The target is methylated-DNA--protein-cysteine methyltransferase from Bacillota.

Target sequence: MYFANYESPIGVYKMVSDGQALTGLYHVSDPKGEKIECTDKQELPIFKQVRAWLDAYFAGQNPTIETLPLHLEGTPFQKEVWNALLQVEYGQLATYGDLAKVIASHRGLKRMSSQAVGHALGKNPIPVIVPCHRIVGANGNLTGYTGGLDIKTYLLKLEGVQMDTLHYPKKK

Starting binder sequence: MNWEEFEKKYLKKAKEYAKENGLEDIYEKAKELFIKDEGGEFSEEDAEPFFQFLKILIEDELKKR

This is the structural model for those sequences.
């Protein structure tokens, strides 16, 4: 496993790769990035591709994911959720319930747990690119985000989402 | 129905399984998160989604062991 750092408007991300595909993208606030045994190799071709994508994205563009080699490791359920997540387009939102319905339909079930979907979304190894920030709760509830809701709202604003229908969760 | 009624009616075997296998903390985590999202009112239709969620949390826990 190899890593390189990317400086973004919202902080430093650790890019992690197997040498050919991106396997992780960890904000400095995410402790999972510190647990990965990896060697610093800033100049790998994959990291050059990822930097170019992130540069375009943070400049307010919608770069295509098709040219990025991604390798998502996880359980079959996690991968099913992340694949459904990839269908949520730039600047658009979906709910945890919307994704749960897709999964339920695929599995021939009447219902799928929104909490199970949310749990899998929290395990997303490549946030920003695999767009878990586009998933919200019922009635526009922002719910949560790894690294904090300030990151989530930044990404949504960058994509042109109308923020006036969204709200922070109530205090516990 | 409230959580206590829902649990007694639908979740008794799942709760006993968790207790017998040292997974009470995982069960309580699933309960806490489910109640937080559902607002404290439950029906029969919530049972299967809760089992699905609990199963996912248990599977994650067993991978660590």
């Amino acid at each position: 496993m190899y890593f390189a750092n990317y400086e973004s408007p919202i902080g430093v991300y650790k890019m992690v790769s197997d040498g050919q595909a991106l396997t992780g993208l960890y904000h400095v606030s995410d402790p999972k990035g510190e647990k990965i045994e990896c060697t610093d190799k800033q100049e790998l071709p994959i990291f050059k591709q990822v930097r170019a994508w992130l540069d375009a994205y943070f400049a307010g563009q919608n770069p295509t994911i098709e040219t990025l080699p991604l390798h998502l490791e996880g359980t079959p359920f996690q991968k099913e959720v992340w694949n459904a997540l990839l269908q949520v387009e730039y600047g658009q939102l979906a709910t945890y319930g919307d994704l749960a319905k897709v999964i339920a339909s695929h599995r021939g079930l009447k219902r799928m747990s929104s909490q199970a979907v949310g749990h899998a979304l929290g395990k997303n190894p490549i946030p920003v690119i695999v767009p878990c920030h586009r998933i919200v709760g019922a009635n526009g509830n922002l719910t949560g985000y790894t690294g904090g809701l300030d990151i989530k709202t930044y990404l949504l604003k960058l994509e042109g989402v109308q923020m006036d229908t969204l709200h922070y969760p109530k205090k516990k | 129905m409230n959580w206590e009624e829902f649990e007694k009616k639908y979740l008794k075997k799942a709760k006993e399984y968790a207790k017998e296998n040292g997974l009470e903390d995982i069960y309580e985590k699933a309960k806490e998160l489910f109640i937080k999202d559902e607002g404290g009112e439950f029906s029969e239709e919530d049972a299967e989604p809760f089992f699905q969620f609990l199963k996912i949390l248990i599977e994650d826990e067993l991978k660590k062991r």

Every structure and every change in binding described here is a computed prediction, not a measurement.

The first trial makes the edit K63→F in the binder's third helix. The starting design, our first baseline, cannot be placed reliably on the target, so K63 has no contacts to describe. In the modelled complex, the variant binds more favorably and becomes the baseline. F63 lies against the target's G74 and T75. Glycine leaves the backbone of this loop exposed, which probably offers a flat ring somewhere to rest.

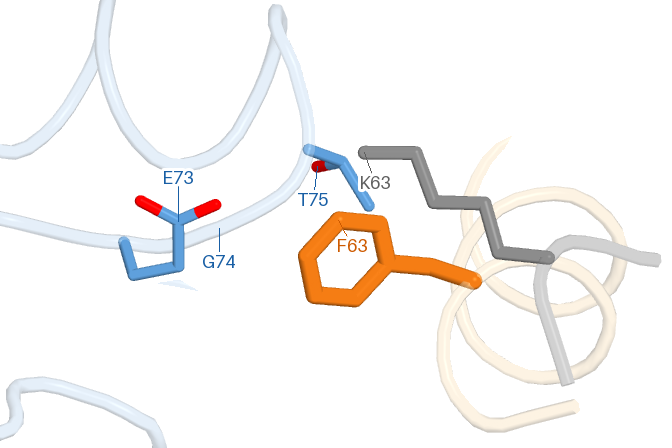
K63→F beside target E73, G74 and T75, with the old binder laid onto the new pose, the old side chain in gray, the new one in orange and target residues in blue. Throughout, dashed lines are the polar contacts of just the one model drawn; the text counts only contacts that most of the models share.

Next, D37→Y replaces an aspartate in the second helix that touches the target's Q115. With this edit, binding is predicted to go down, so D37 stays. The variant has no dependable placement from which to read contacts, but a bulky ring may be hard to fit beside Q115.

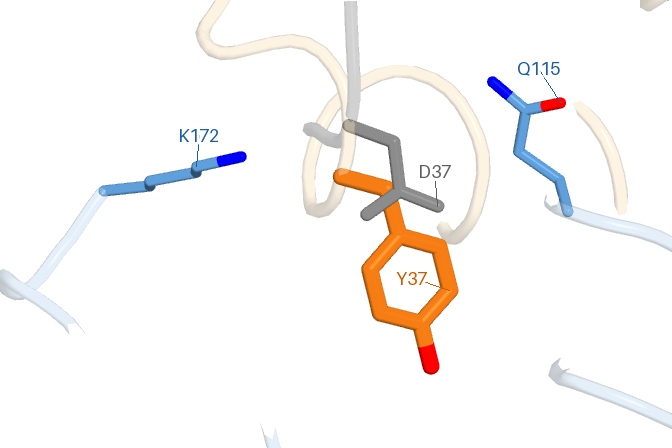
D37→Y with target Q115 and K172.

K64→Q changes a third-helix lysine that has no lasting contact with the target. The prediction against the baseline: about the same, and the edit is not kept. The glutamine finds no steady partner either, which may be why it matters little. Elsewhere, a backbone hydrogen bond between binder E45 and target R111 disappears at no evident cost.

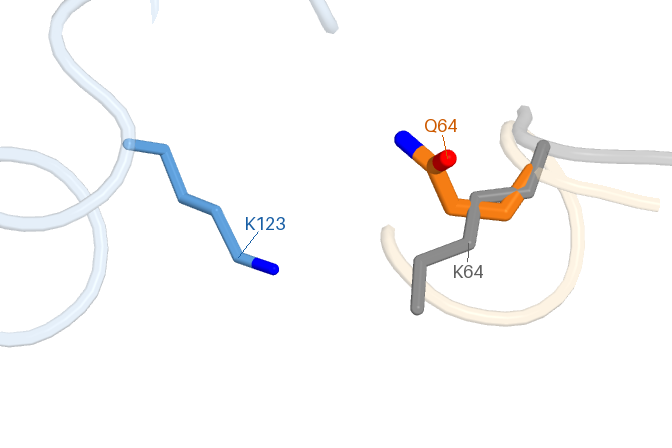
K64→Q with target K123.

L57→Q alters a third-helix leucine that rests against the target's H119. The modelled variant binds less favorably than the baseline, so L57 remains. With glutamine, the binder's position becomes uncertain. A likely reason is that leucine gives the histidine ring a nonpolar surface, whereas an amide is costly to bury without hydrogen-bond partners.

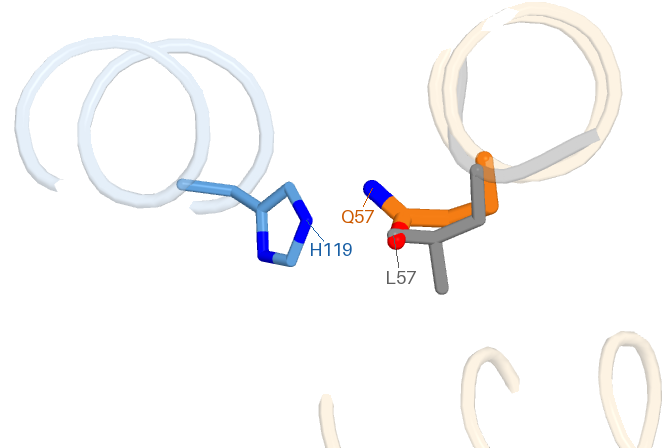
L57→Q with target H119.

L33→M exchanges one hydrophobic side chain for another at a second-helix position with no steady target contact. Binding is expected to stay flat, and the baseline stands. Methionine does not engage the target either. The backbone hydrogen bond from binder E45 to target R111 and the contact of binder F53 with target H119 both drop out, apparently with little consequence.

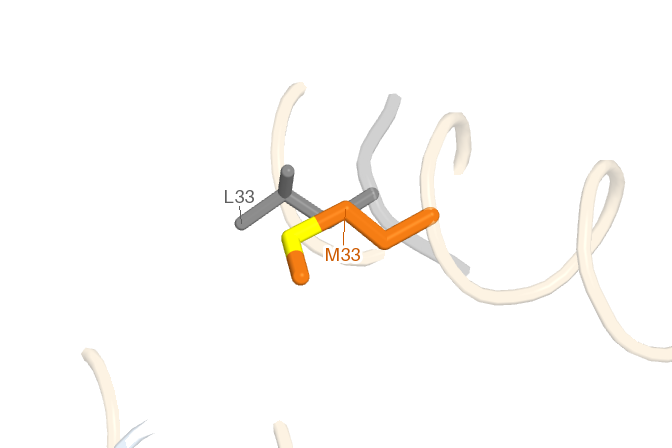
L33→M, with no target residue near enough to be drawn.

D37→L/D60→R/F63→L changes residues on two helices. In the baseline, D37 touches the target's Q115, D60 hydrogen-bonds to its Q78 and H119, and F63 covers its G74 and T75. Set against that baseline, the prediction is far worse, and all three edits are dropped. No reliable complex emerges. Arginine cannot accept hydrogen bonds as the aspartate side chain does, and the leucines replace a polar group and a flat ring. Any of these could hurt, and this trial cannot separate them.

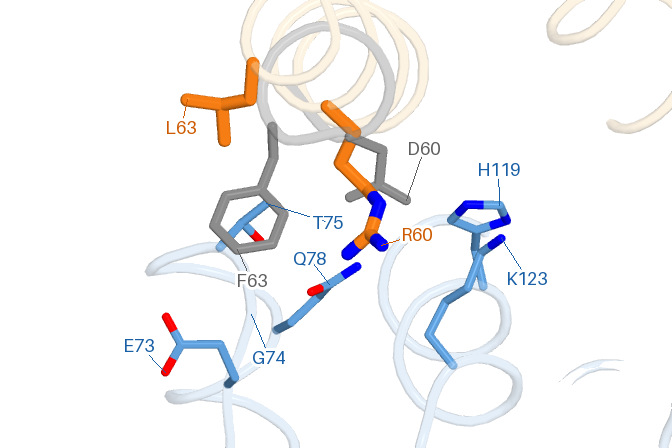
D60→R and F63→L, with the variant laid onto the earlier design's pose, near target E73, G74, T75, Q78, H119 and K123.

P49→D acts early in the third helix, where the proline sits against the target's loop residues R111 and S113. In the computed complex, this variant binds far more favorably, and it becomes the baseline. D49 keeps the contact with S113 and forms a salt bridge with R111. Binder Q52 now touches S113 too, while binder E45 loses its backbone hydrogen bond to R111. It is tempting to credit the charge pair, but a substitution also takes something away. Proline restricts the backbone and lacks an amide hydrogen, so its removal may itself let the helix settle against the loop.

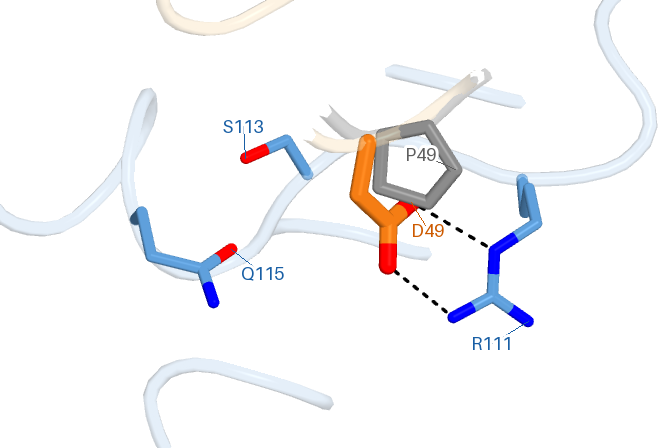
P49→D with target R111, S113 and Q115.

F53→Y/F63→L edits two rings on the third helix. F53 nestles against the target's Q115, A116 and H119, and F63 against its G74 and T75. If both edits are applied, predicted binding falls steeply, so neither is carried forward. The binder no longer has a well-defined placement. The added hydroxyl may fit poorly against the target helix, the leucine may cover the loop less well, or both.

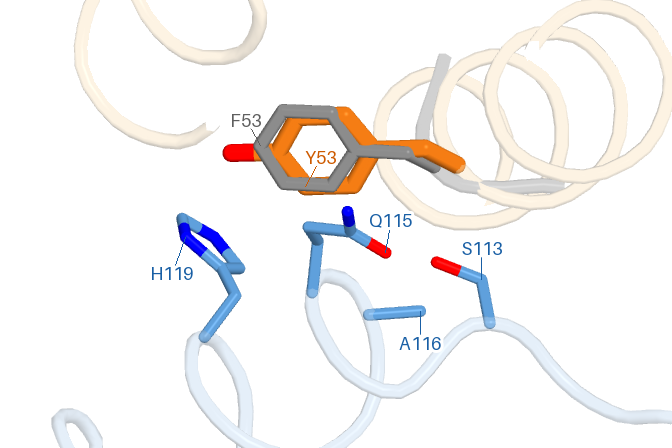
F53→Y with target S113, Q115, A116 and H119.

F53→Q, on its own, replaces that same ring against target Q115, A116 and H119. The computed verdict is far worse than the baseline, and F53 stays. Again the complex is too uncertain to give contacts, but here the loss belongs to one position. It suggests that this stretch of target helix needs a broad nonpolar face, which a flexible amide cannot supply.

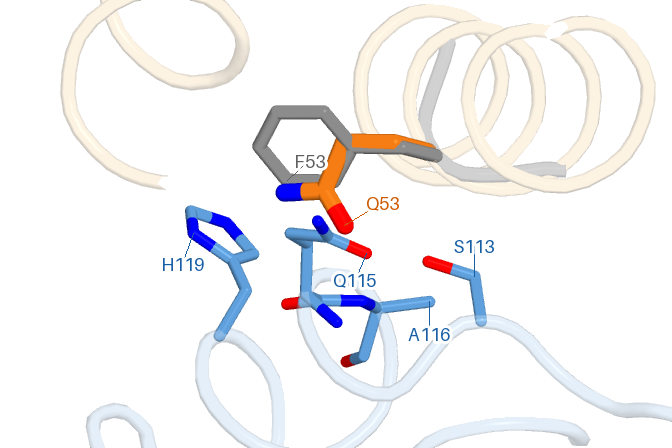
F53→Q, with the variant laid onto the earlier design's pose, near target S113, Q115, A116 and H119.

F63→Y adds a hydroxyl to the ring lying on the target's G74 and T75. The variant is modelled to bind about as favorably as the baseline, which keeps F63. Tyrosine preserves both contacts and adds a hydrogen bond to target E73. Such a bond can be worth little when it merely replaces bonds to water, so the ring is probably what counts.

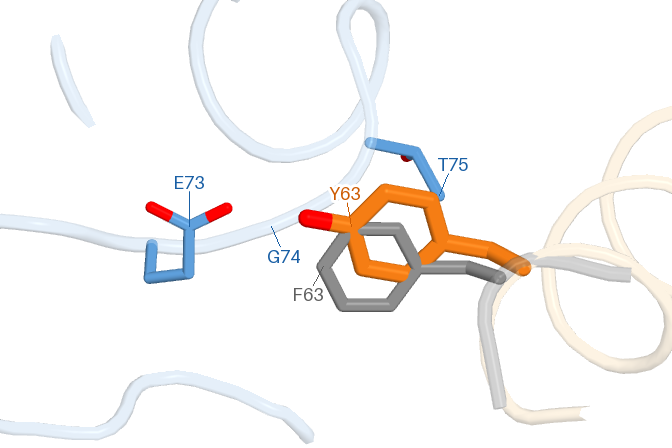
F63→Y with target E73, G74 and T75.

I56→V/K64→E combines two third-helix edits. I56 contacts the target's F77, A116 and H119, while K64 has no steady partner. With the pair applied, binding is predicted to go up, and both edits enter the baseline. The smaller V56 still reaches F77 and A116 but not H119, and E64 forms a salt bridge with target K123. Since a neutral glutamine at binder position 64 made little difference, the new attraction is a plausible explanation. An easier fit for valine is also possible, as neither edit is tested alone.

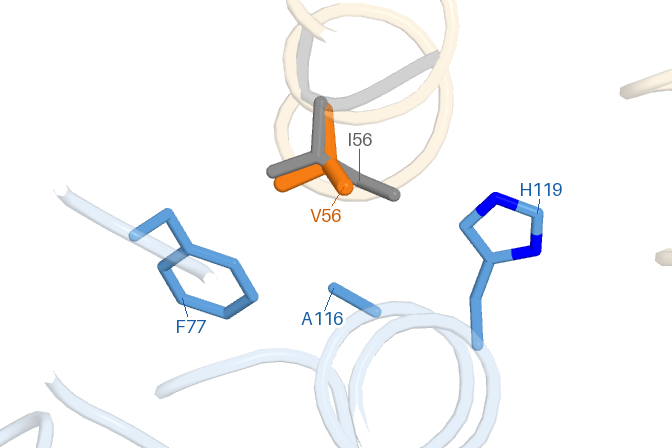
I56→V with target F77, A116 and H119.

D37→E/E38→N/F42→Y involves the second helix and the loop after it. In the current baseline, D37 and E38 both hydrogen-bond to the target's Q115, with D37 also packed against it, and F42 makes no lasting target contact. The prediction comes out better, and all three edits are carried forward. E37 rests on Q115 without the hydrogen bond, N38 bonds to it, and Y42 remains unengaged. The backbone of binder L33 gains a hydrogen bond to Q115, while binder F34 loses its packing there and D49 loses a backbone hydrogen bond to target S113. The gain may come from a rearranged fit around Q115, but no single edit can claim it.

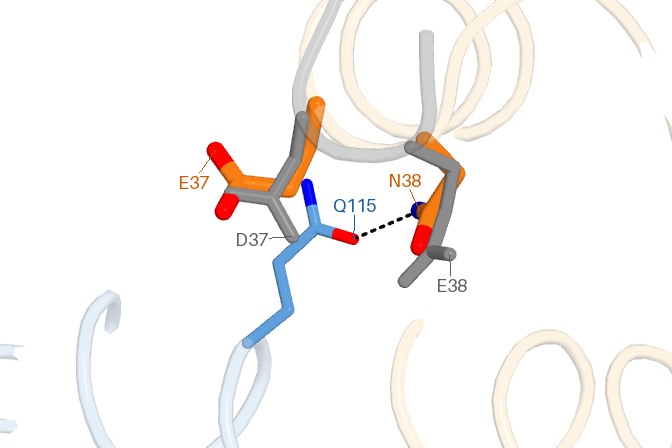
D37→E and E38→N with target Q115.

E37→N shortens and neutralizes the side chain that now leans on the target's Q115. Modelled binding is about as favorable as the baseline's, so E37 is retained. Asparagine makes the same contact. Taken with the earlier tyrosine result, this suggests that the position accepts modest polar side chains and does not need a charge.

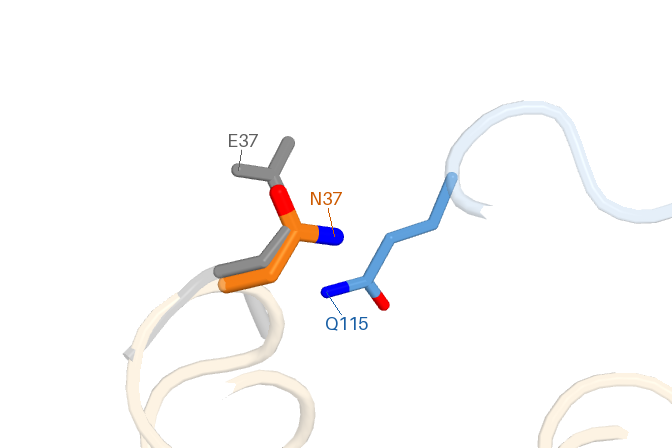
E37→N with target Q115.

In F34→Y/Q52→F/D60→Q, the outgoing F34 only grazes the target's Q115. Q52 hydrogen-bonds to the target backbone at R111 and S113 and touches M112, and D60 hydrogen-bonds to target Q78 and H119. With these edits, binding is expected to drop sharply, and the baseline is unchanged. Y34 still only grazes Q115. F52 meets target F77, M112 and A116, but its ring cannot make those bonds to the backbone. Q60 keeps the bond to Q78 and touches target K123, but loses H119. The salt bridges from binder D49 and E64 also go, although D49 gains a hydrogen bond to target S113. The added nonpolar contact seems a poor trade for this polar network, though the blame cannot be divided among the edits.

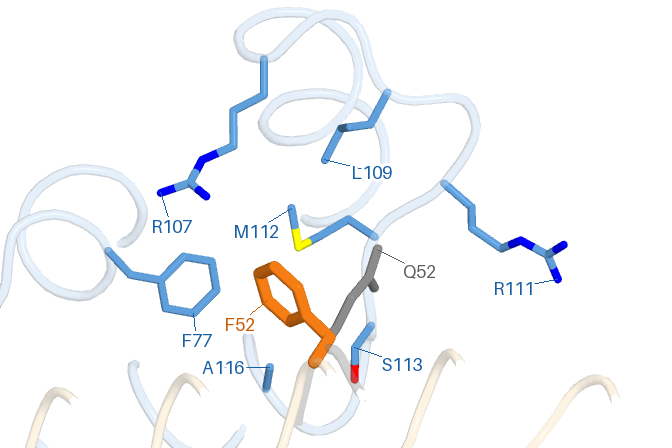
Q52→F with target F77, R107, L109, R111, M112, S113 and A116.

D49→L replaces the aspartate that pairs with the target's R111 and touches its S113. Compared with the baseline, the prediction is about even, and D49 stays. Leucine lies against both residues with no salt bridge, and binder F53 loses its contact with target H119. That two such different side chains serve similarly suggests that the large gain from P49→D owes more to removing proline than to adding charge, though leucine's packing may also compensate.

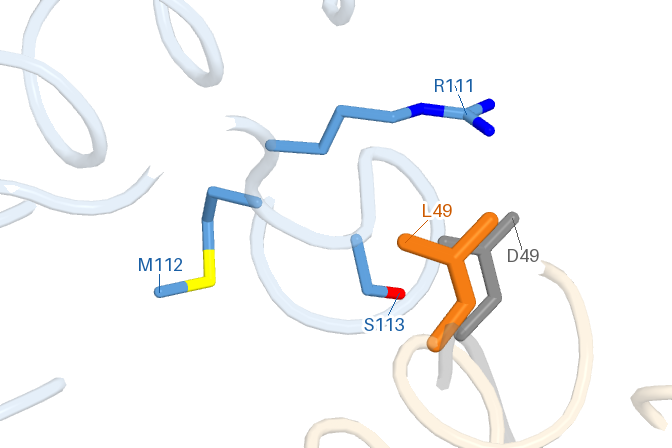
D49→L with target R111, M112 and S113.

F34→V/K36→Y edits the second helix, where F34 just brushes the target's Q115 and K36 has no stable contact. In the computed complex, the variant binds about as favorably as the baseline and is not adopted. V34 remains marginal, while Y36 rests against target K172 and makes a backbone hydrogen bond with it. Binder N38 loses its bond to Q115. These changes may cancel, or a contact at the very end of the target chain may be worth little.

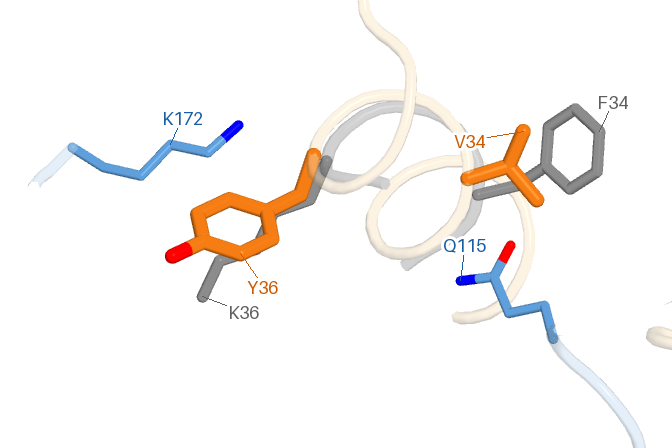
K36→Y and F34→V with target Q115 and K172.

The best design overall carries D37→E/E38→N/F42→Y/P49→D/I56→V/K63→F/K64→E. It is predicted to bind far better than the starting design, with a confidently modelled interface.

Final binder sequence: MNWEEFEKKYLKKAKEYAKENGLEDIYEKAKELFIKENGGEYSEEDAEDFFQFLKVLIEDELFER

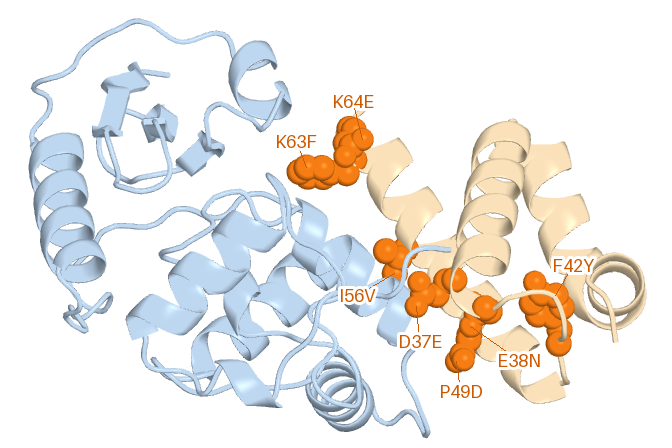
The whole final complex, with the target in pale blue, the binder in pale orange and the side chains that differ from the start as orange spheres.

Against this target, the predictions favor a binder whose third helix carries most of the interface. Its nonpolar center is F53, V56 and L57, set against target F77, Q115, A116 and H119. An aromatic ring at binder position 63, either F or Y, covers the target's G74 and T75. Polar side chains flank the center: binder Q52 bonds to the target backbone at R111 and S113, D60 bonds to target Q78 and H119, and E64 pairs with target K123. Binder position 49 does about equally well with aspartate or leucine. On the second helix, modest polar residues at 37 and 38, together with the L33 backbone, hold the target's Q115.

The predictions disfavor proline at binder position 49, glutamine at 53 or 57, tyrosine at 37 and lysine at 63. They also suggest caution with F53→Y, F63→L and replacing Q52 or D60, though those edits are seen only in combinations, so their individual costs are unknown.